The target is a BrnT family toxin from Bacteria, and the binder is an antibody Fv made of a VH and a VL domain, each numbered sequentially along its own chain.

Target sequence: MKLVWDTQKRNKNLQKHGLAFEDADQVFMRPTLEFLDDRFEYGEDRWIAIGMLGVQCVALVYTEQGEALRVISMRKATKEEQNAYEKAVLF

Starting design, VH and VL: VH: EVKLEESGGGLVQPGGSMKLSCVASGITDGNILVSWVRQSPEKGLEWVAEIRYNTDNGATHYAASVKGRFTISRDDSKSSVYLQMNNLRPEDTGIYYCTTADYYLRASPYWGQGTSLTVSS VL: DIVLTQSPASLAVSLGQRATISCRASESIGKGYRNNMNWFQQRPGQPPKLLIYAVKRLASGVPARFSGSGSGTDFSLNIHPMEEDDTAMYFCQQPIGRPQTFGGGTKLEIK

Co-folded model of the target and the binder:
Amino acid sequence: MKLVWDTQKRNKNLQKHGLAFEDADQVFMRPTLEFLDDRFEYGEDRWIAIGMLGVQCVALVYTEQGEALRVISMRKATKEEQNAYEKAVLF
Amino acid sequence: EVKLEESGGGLVQPGGSMKLSCVASGITDGNILVSWVRQSPEKGLEWVAEIRYNTDNGATHYAASVKGRFTISRDDSKSSVYLQMNNLRPEDTGIYYCTTADYYLRASPYWGQGTSLTVSS
Amino acid sequence: DIVLTQSPASLAVSLGQRATISCRASESIGKGYRNNMNWFQQRPGQPPKLLIYAVKRLASGVPARFSGSGSGTDFSLNIHPMEEDDTAMYFCQQPIGRPQTFGGGTKLEIK
Repeated sequence: MKLVWDTQKRNKNLQKHGLAFEDADQVFMRPTLEFLDDRFEYGEDRWIAIGMLGVQCVALVYTEQGEALRVISMRKATKEEQNAYEKAVLF
Repeated sequence: EVKLEESGGGLVQPGGSMKLSCVASGITDGNILVSWVRQSPEKGLEWVAEIRYNTDNGATHYAASVKGRFTISRDDSKSSVYLQMNNLRPEDTGIYYCTTADYYLRASPYWGQGTSLTVSS
Repeated sequence: DIVLTQSPASLAVSLGQRATISCRASESIGKGYRNNMNWFQQRPGQPPKLLIYAVKRLASGVPARFSGSGSGTDFSLNIHPMEEDDTAMYFCQQPIGRPQTFGGGTKLEIK
């Protein structure tokens, strides 16, 4: 899996959330719950993937860029997101 | 128990307007989408519009075929969602259903009985 | 738009046998192991009724003889054993694209 990102966004995300974009491929190695991000009209399809990084449930925002995934943000999942993940993936 | 009941359909001439209502009782929690889905013999089931419910932002989205002509709105004090339909075309003819879904799972377990709209000269 | 193509358009199945309905998407619905396909049953004069969500999860009150499977572009609804009450139209739906889209339907009846 090929990942790309903006270096400044990667550094801000790590500072804010403690999560490195380099670890995003580990999230995709396990089951994910995914849906389109409809918060804004972005001019491109942006996906939200709810999944696991180690024991942490995370929300990863990305877009497709050719054969690569461009990582936009990664944060801890909210309780509602974690509950939806458990319903969709574990049960 | 969630219950949805549509009203406001009928016969209208092309270019006319109609307002559909959906009374949604029993919605208590969660991130909920309320949607209008229509059904016709020619096009089958077709998603029309959605609105975020039980959230401050109230985001709306529309199918390309209705954008600019239809407006979805809500009135939380009446537990209601509306579809204002302007500049109606024969292609808008069908049964209009109100439905809910969980925002994350996008599963739609609750549907109303539907209300019929006929756009004809 | 993601086009969902159901096959067959019509299917007759003997009581107690297996009914299989296919839904093919014009492009992949999502990435990884996630699944983004719902299935509905519709009887004449009634609204659609949710059977399956997230490809394989049974909706509340739906009997275990219904099952769903698939990934990528190819999805299936399976009914085993077939019962008289299962005579209806069946629709697949992808709920995540913009716009969400439905299949054209499959009429299922007792042979």

Every structure and every outcome described here is computed; none has been measured in an assay.

The first variant carries the mutation R52→K in CDR-H2 of VH. In the starting design, which serves as the first working design, R52 only grazes the target's D38. Scored against the target, the variant shows no predicted change in affinity, and the working design stays as it is. K52 makes no lasting contact with the target, while A54 of VL now rests against the target's A88. Both side chains are basic, and since the arginine has little contact to lose, it is unsurprising that the exchange costs little.

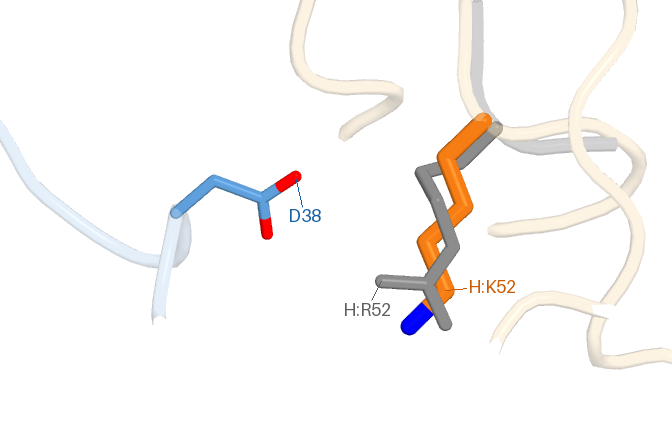
VH R52→K beside the target's D38, with the old side chain in gray, the new one in orange and the target in blue. Dashes in these pictures mark polar contacts in a single prediction; the discussion ignores those that don't recur across predictions.

The next variant pairs Y103→L in CDR-H3 of VH with R57→L in CDR-L2 of VL. Y103 packs against the target's F35 and hydrogen-bonds to D38. R57 hydrogen-bonds to the backbone of the target's A88, V89 and F91 and also packs on F91. Together, the two mutations may render the binder less potent than the working design, by prediction, and they are not kept. The modelled pose is too uncertain for new contacts to be read. Leucine can form no side-chain hydrogen bonds, which probably hurts at one or both positions, but the pair cannot be separated.

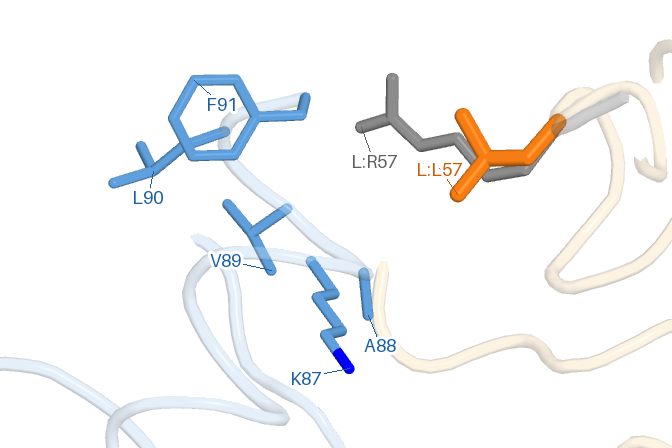
VL R57→L near the target's K87, A88, V89, L90 and F91, with the variant laid onto the earlier design's pose.

In CDR-L1 of VL, Y33→G removes a tyrosine that packs against the target's R30 and P31. Logged for this variant: predicted affinity for the target, improved. The mutation is carried forward. G33 now forms a backbone-to-backbone hydrogen bond with the target's E34, and the neighbouring R34 of VL packs on the target's Y62. Two contacts disappear: the hydrogen bond from VH Y103 to D38 and the salt bridge from VL K31 to E64. The likely reason for the net gain is that, without a side chain, this position lets the two backbones come together.

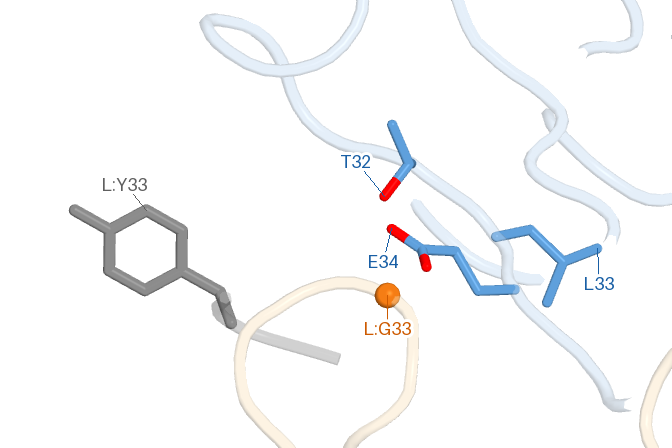
VL Y33→G near the target's T32, L33 and E34, with the old binder laid onto the new pose.

I96→L alters CDR-L3 of VL, where the isoleucine packs on the target's W47. Scored against the target, this variant gives no predicted change in affinity, so the working design retains I96. L96 packs on F35 instead of W47, and the salt bridge between VH R106 and the target's D38 is lost from the model. The two side chains are equally hydrophobic and similar in size, which may be why one aromatic partner can stand in for the other.

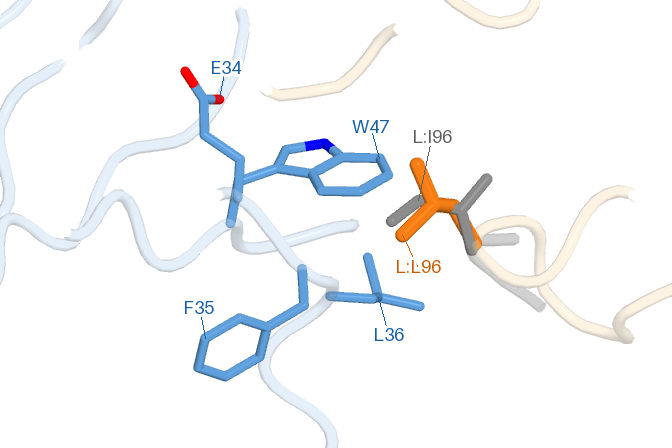
VL I96→L near the target's E34, F35, L36 and W47.

G33→A returns to CDR-L1 of VL and adds a single methyl group to the glycine whose backbone pairs with the target's E34. The mutation may render the binder less potent than the working design, according to the prediction, and G33 stays. No reliable pose emerges, so the fate of the backbone hydrogen bond is unknown. The inference is that there is little room here for even a small side chain.

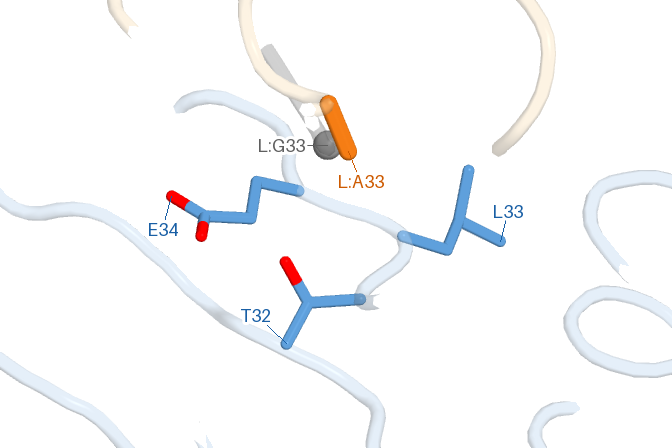
VL G33→A near the target's T32, L33 and E34.

The following variant combines N54→K and N57→S in CDR-H2 of VH with G33→Y in CDR-L1 of VL. Neither asparagine has a lasting contact with the target, whereas G33 holds its backbone hydrogen bond to E34. Logged for the trio: predicted affinity, worsened. The working design is unchanged. The new contacts cannot be read with confidence. A bulky tyrosine at position 33 would fit the pattern already seen there, though the two VH mutations may share the blame.

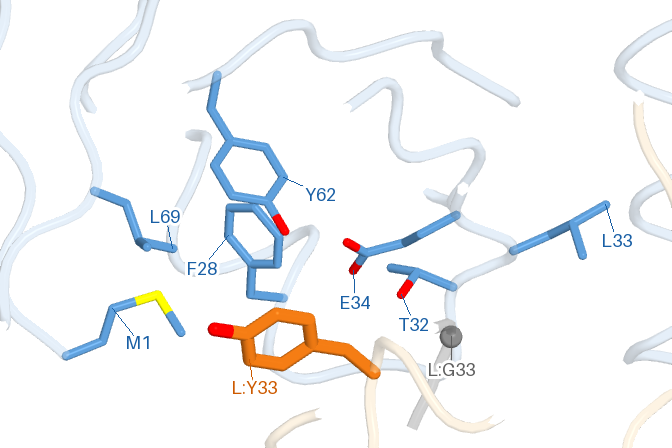
VL G33→Y near the target's M1, F28, T32, L33, E34, Y62 and L69.

R57→D, in CDR-L2 of VL, replaces a long basic side chain with a short acidic one. In the working design, R57 hydrogen-bonds to the backbone of the target's A88. Scored against the target, the variant shows a large predicted loss in affinity, and R57 is retained. The model settles on no dependable pose. Aspartate reverses the charge and has much less reach, so it probably cannot replace the arginine's hold on the target's C-terminal end.

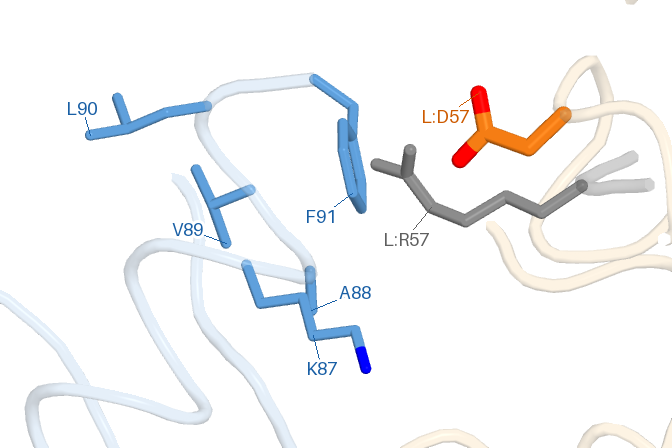
VL R57→D near the target's K87, A88, V89, L90 and F91.

Y104→R falls in CDR-H3 of VH. The tyrosine packs against the target's F35, I50, E81 and A84, a surface that is largely hydrophobic but edged by acid. The mutation may render the binder far less potent than the working design, by prediction, and is dropped. The new side chain has no trustworthy placement. Arginine could in principle attract E81, but that apparently does not make up for the lost aromatic ring.

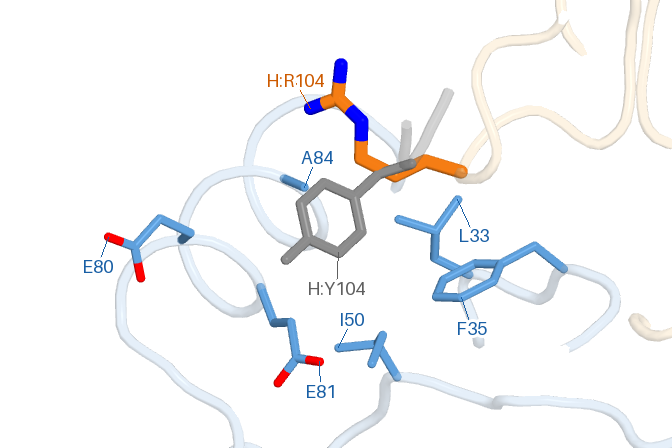
VH Y104→R near the target's L33, F35, I50, E80, E81 and A84.

Y104→H tests the same CDR-H3 position with a ring that is smaller and more polar, set against the same four target residues: F35, I50, E81 and A84. Logged for this variant: predicted affinity for the target, much worsened. Y104 stays in the working design. Again the pose is unreliable. Having a ring seems not to be enough, and histidine may be too small or too polar to fill the tyrosine's place.

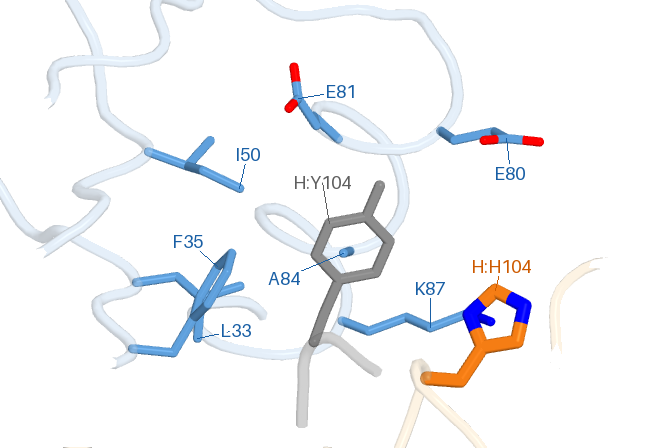
VH Y104→H near the target's L33, F35, I50, E80, E81, A84 and K87, with the variant laid onto the earlier design's pose.

Three mutations come together next: E50→R in CDR-H2 and Y104→P in CDR-H3 of VH, and I96→K in CDR-L3 of VL. E50 sits close to the target's D38, an unfavourable meeting of like charges; Y104 packs as before; I96 packs on W47. Scored against the target, the trio shows a large predicted loss in affinity, and none of it is kept. With no clear pose, the effects cannot be divided. Losing the aromatic ring at 104 and placing a charge against W47 are both plausible causes, and whatever E50→R does by itself stays hidden.

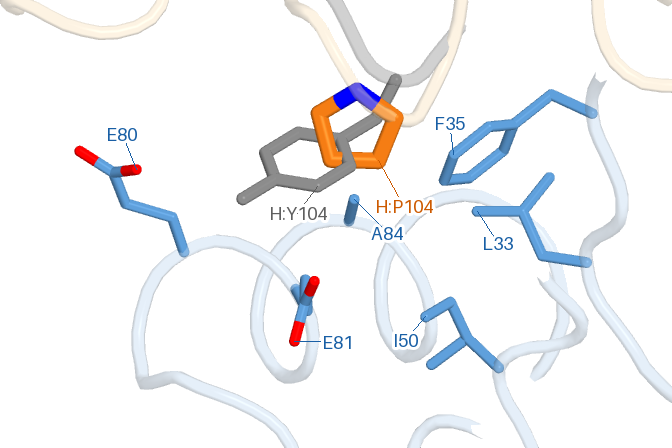
VH Y104→P near the target's L33, F35, I50, E80, E81 and A84.

L105→F enlarges a hydrophobic residue in CDR-H3 of VH that packs on the target's A88. The mutation may render the binder more potent than the working design, by prediction, and it is carried forward. F105 packs on the target's L33, A84 and A88, and VH R52 gains a salt bridge with D38. In exchange, VH Y103 no longer packs on F35, nor VL R34 on Y62. The larger aromatic side chain probably covers more of this nonpolar surface.

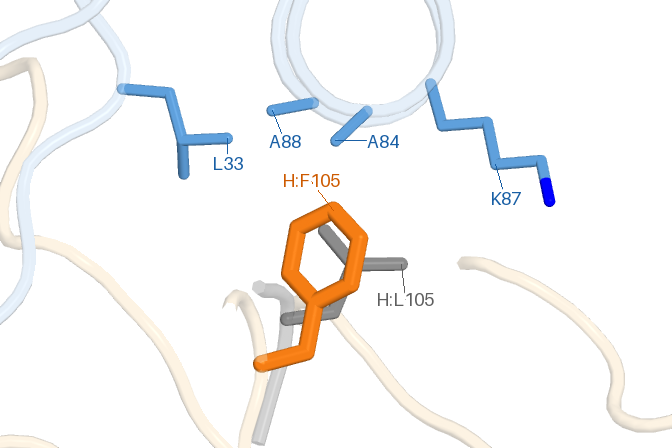
VH L105→F near the target's L33, A84, K87 and A88.

Three VL mutations follow: K31→R in CDR-L1, R57→K in CDR-L2 and I96→V in CDR-L3. K31 has no lasting target contact; R57 hydrogen-bonds to the backbone of K87 and packs on K87 and F91; I96 packs on W47. Logged for the trio: predicted affinity, improved. All three enter the working design. R31 now forms a salt bridge with the target's E64 and a hydrogen bond to Y62. K57 hydrogen-bonds to the backbone of K87 and F91 and packs on A88, while V96 keeps W47. In VH, Y104 packs on I50 and R106 hydrogen-bonds to the backbone of L36. The new charge pairing at R31 is an attractive explanation, but the gain belongs to the group.

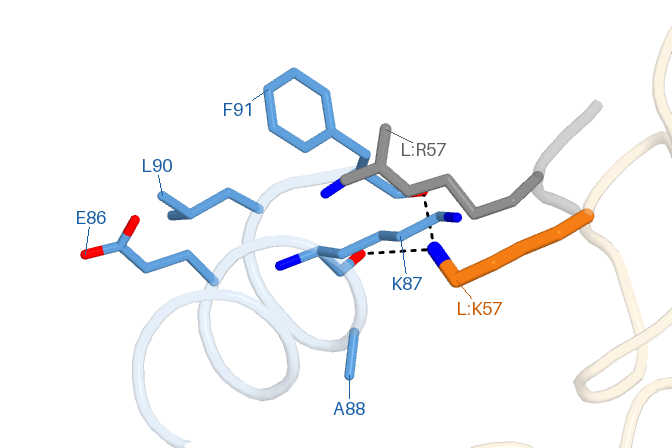
VL R57→K near the target's E86, K87, A88, L90 and F91.

The next variant joins L33→W in CDR-H1 and Y103→H in CDR-H3 of VH to R34→F in CDR-L1 of VL. VH L33 merely brushes D38, and Y103 packs on F35. VL R34 is far busier: it forms salt bridges with the target's E34 and E64, hydrogen-bonds to Y62, and packs on E34, W47 and Y62. Scored against the target, the trio shows a large predicted loss in affinity, and the working design stands. The pose is not dependable. Phenylalanine cannot form R34's salt bridges, a likely contributor, though the others are not cleared.

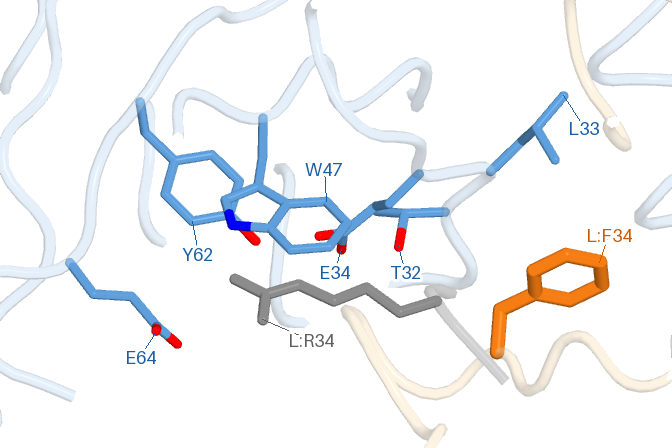
VL R34→F near the target's T32, L33, E34, W47, Y62 and E64, with the variant laid onto the earlier design's pose.

R98→W changes CDR-L3 of VL, where the arginine packs on the target's L36. The mutation may render the binder far less potent than the working design, by prediction, and R98 is retained. W98 still packs on L36 and adds D38, and VL Y53 packs on K87. Lost are the hydrogen bonds from VH N31 to E80 and from VH N57 to the backbone of R39, along with the packing of VH Y104 on I50. Giving up a positive charge near the acidic D37 and D38 may explain part of the loss.

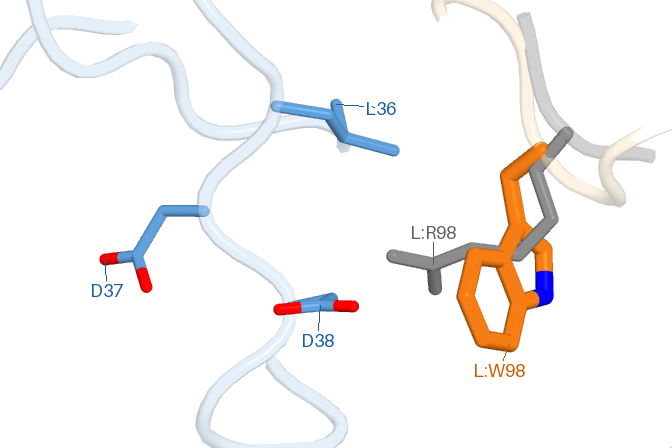
VL R98→W near the target's L36, D37 and D38.

D102→N, in CDR-H3 of VH, neutralizes an acidic residue that has no lasting contact with the target. Logged for this variant: predicted affinity for the target, much worsened. D102 stays. N102 does not touch the target either. VH Y103 gains packing and a hydrogen bond with D38, while VH N57 loses the backbone of R39 and VH Y104 loses I50. These modest exchanges do not account for so large a predicted drop.

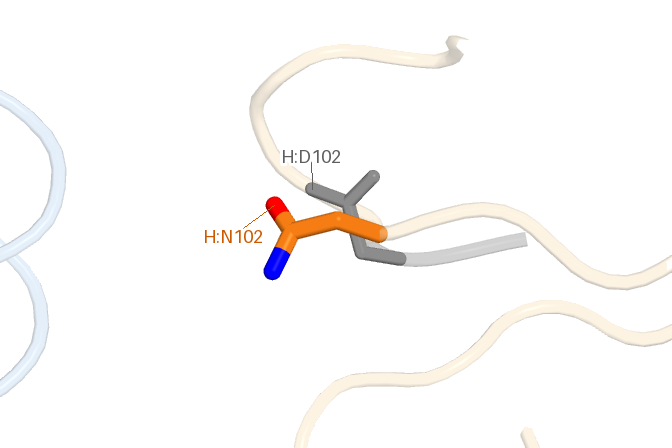
VH D102→N, with no target residue close enough to be drawn.

Y104→F removes only the hydroxyl from the CDR-H3 tyrosine of VH, which packs on the target's F35, I50, E80, E81 and A84 and hydrogen-bonds to E80. Scored against the target, the variant shows no predicted change in affinity, and the working design keeps the tyrosine. F104 still packs on F35, E80, E81 and A84, without I50 or the hydrogen bond. The aromatic ring therefore seems to matter more than the hydroxyl.

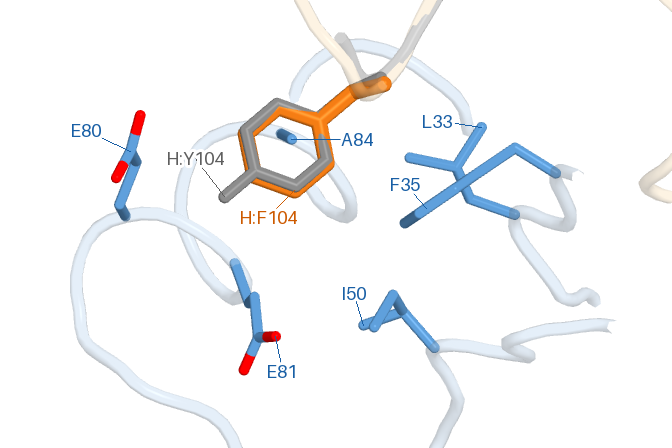
VH Y104→F near the target's L33, F35, I50, E80, E81 and A84.

G32→E in CDR-L1 and G97→S in CDR-L3, both in VL, replace two glycines that have no lasting contact with the target. Together they may render the binder more potent than the working design, by prediction, and both are carried forward. Neither new side chain touches the target. Nearby, VL R31 gains packing on the target's F28, while VH Y104 loses I50. The contacts offer no firm explanation, and the two mutations cannot be ranked against each other.

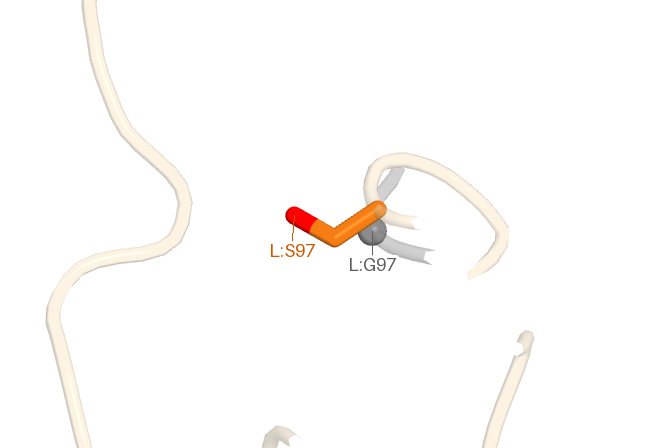
VL G97→S, with no target residue close enough to be drawn.

This last working design is the best overall, with a large predicted gain in affinity over the starting design and a confidently modelled interface. It carries L105→F in VH and K31→R, G32→E, Y33→G, R57→K, I96→V and G97→S in VL.

Final design, VH and VL: VH: EVKLEESGGGLVQPGGSMKLSCVASGITDGNILVSWVRQSPEKGLEWVAEIRYNTDNGATHYAASVKGRFTISRDDSKSSVYLQMNNLRPEDTGIYYCTTADYYFRASPYWGQGTSLTVSS VL: DIVLTQSPASLAVSLGQRATISCRASESIGREGRNNMNWFQQRPGQPPKLLIYAVKKLASGVPARFSGSGSGTDFSLNIHPMEEDDTAMYFCQQPVSRPQTFGGGTKLEIK

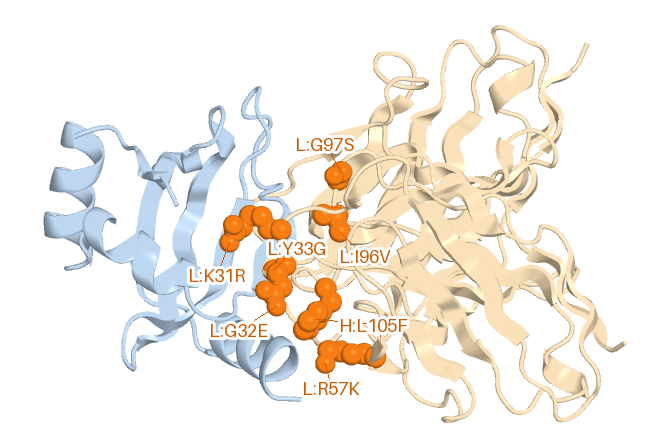
The whole final complex, with the target in pale blue, the binder in pale orange and the side chains that differ from the start shown as orange spheres.

Taken together, the predictions favor a binder that sets aromatic side chains against the target's nonpolar surface and basic ones against its acidic residues. At VH 104 they favor a large aromatic residue: tyrosine and phenylalanine score alike, while arginine and histidine are strongly disfavored. At VH 105, phenylalanine is preferred to leucine beside L33, K87 and A88. At VL 33 the predictions favor glycine, whose backbone meets that of E34, and even alanine is a step back.

Basic residues suit the VL positions that face E34, E64 and Y62. R34 makes the most contacts there, though its replacement was tested only in company, and R31 likewise arrived with other mutations. At VL 57 a long basic side chain that reaches the backbone near the C-terminus is favored, and aspartate is to be avoided; leucine is doubtful, having been tried only in a pair. VL 98 favors arginine over tryptophan. VL 96 appears to want a modest hydrophobic residue against W47 or F35, with isoleucine and leucine equivalent.

Some lessons remain open. VH D102 is best left alone, for reasons the contacts do not show. The benefit of E32 and S97 in VL belongs to the pair. VH E50 still sits near D38 in the final design, and whether replacing it alone would help is untested.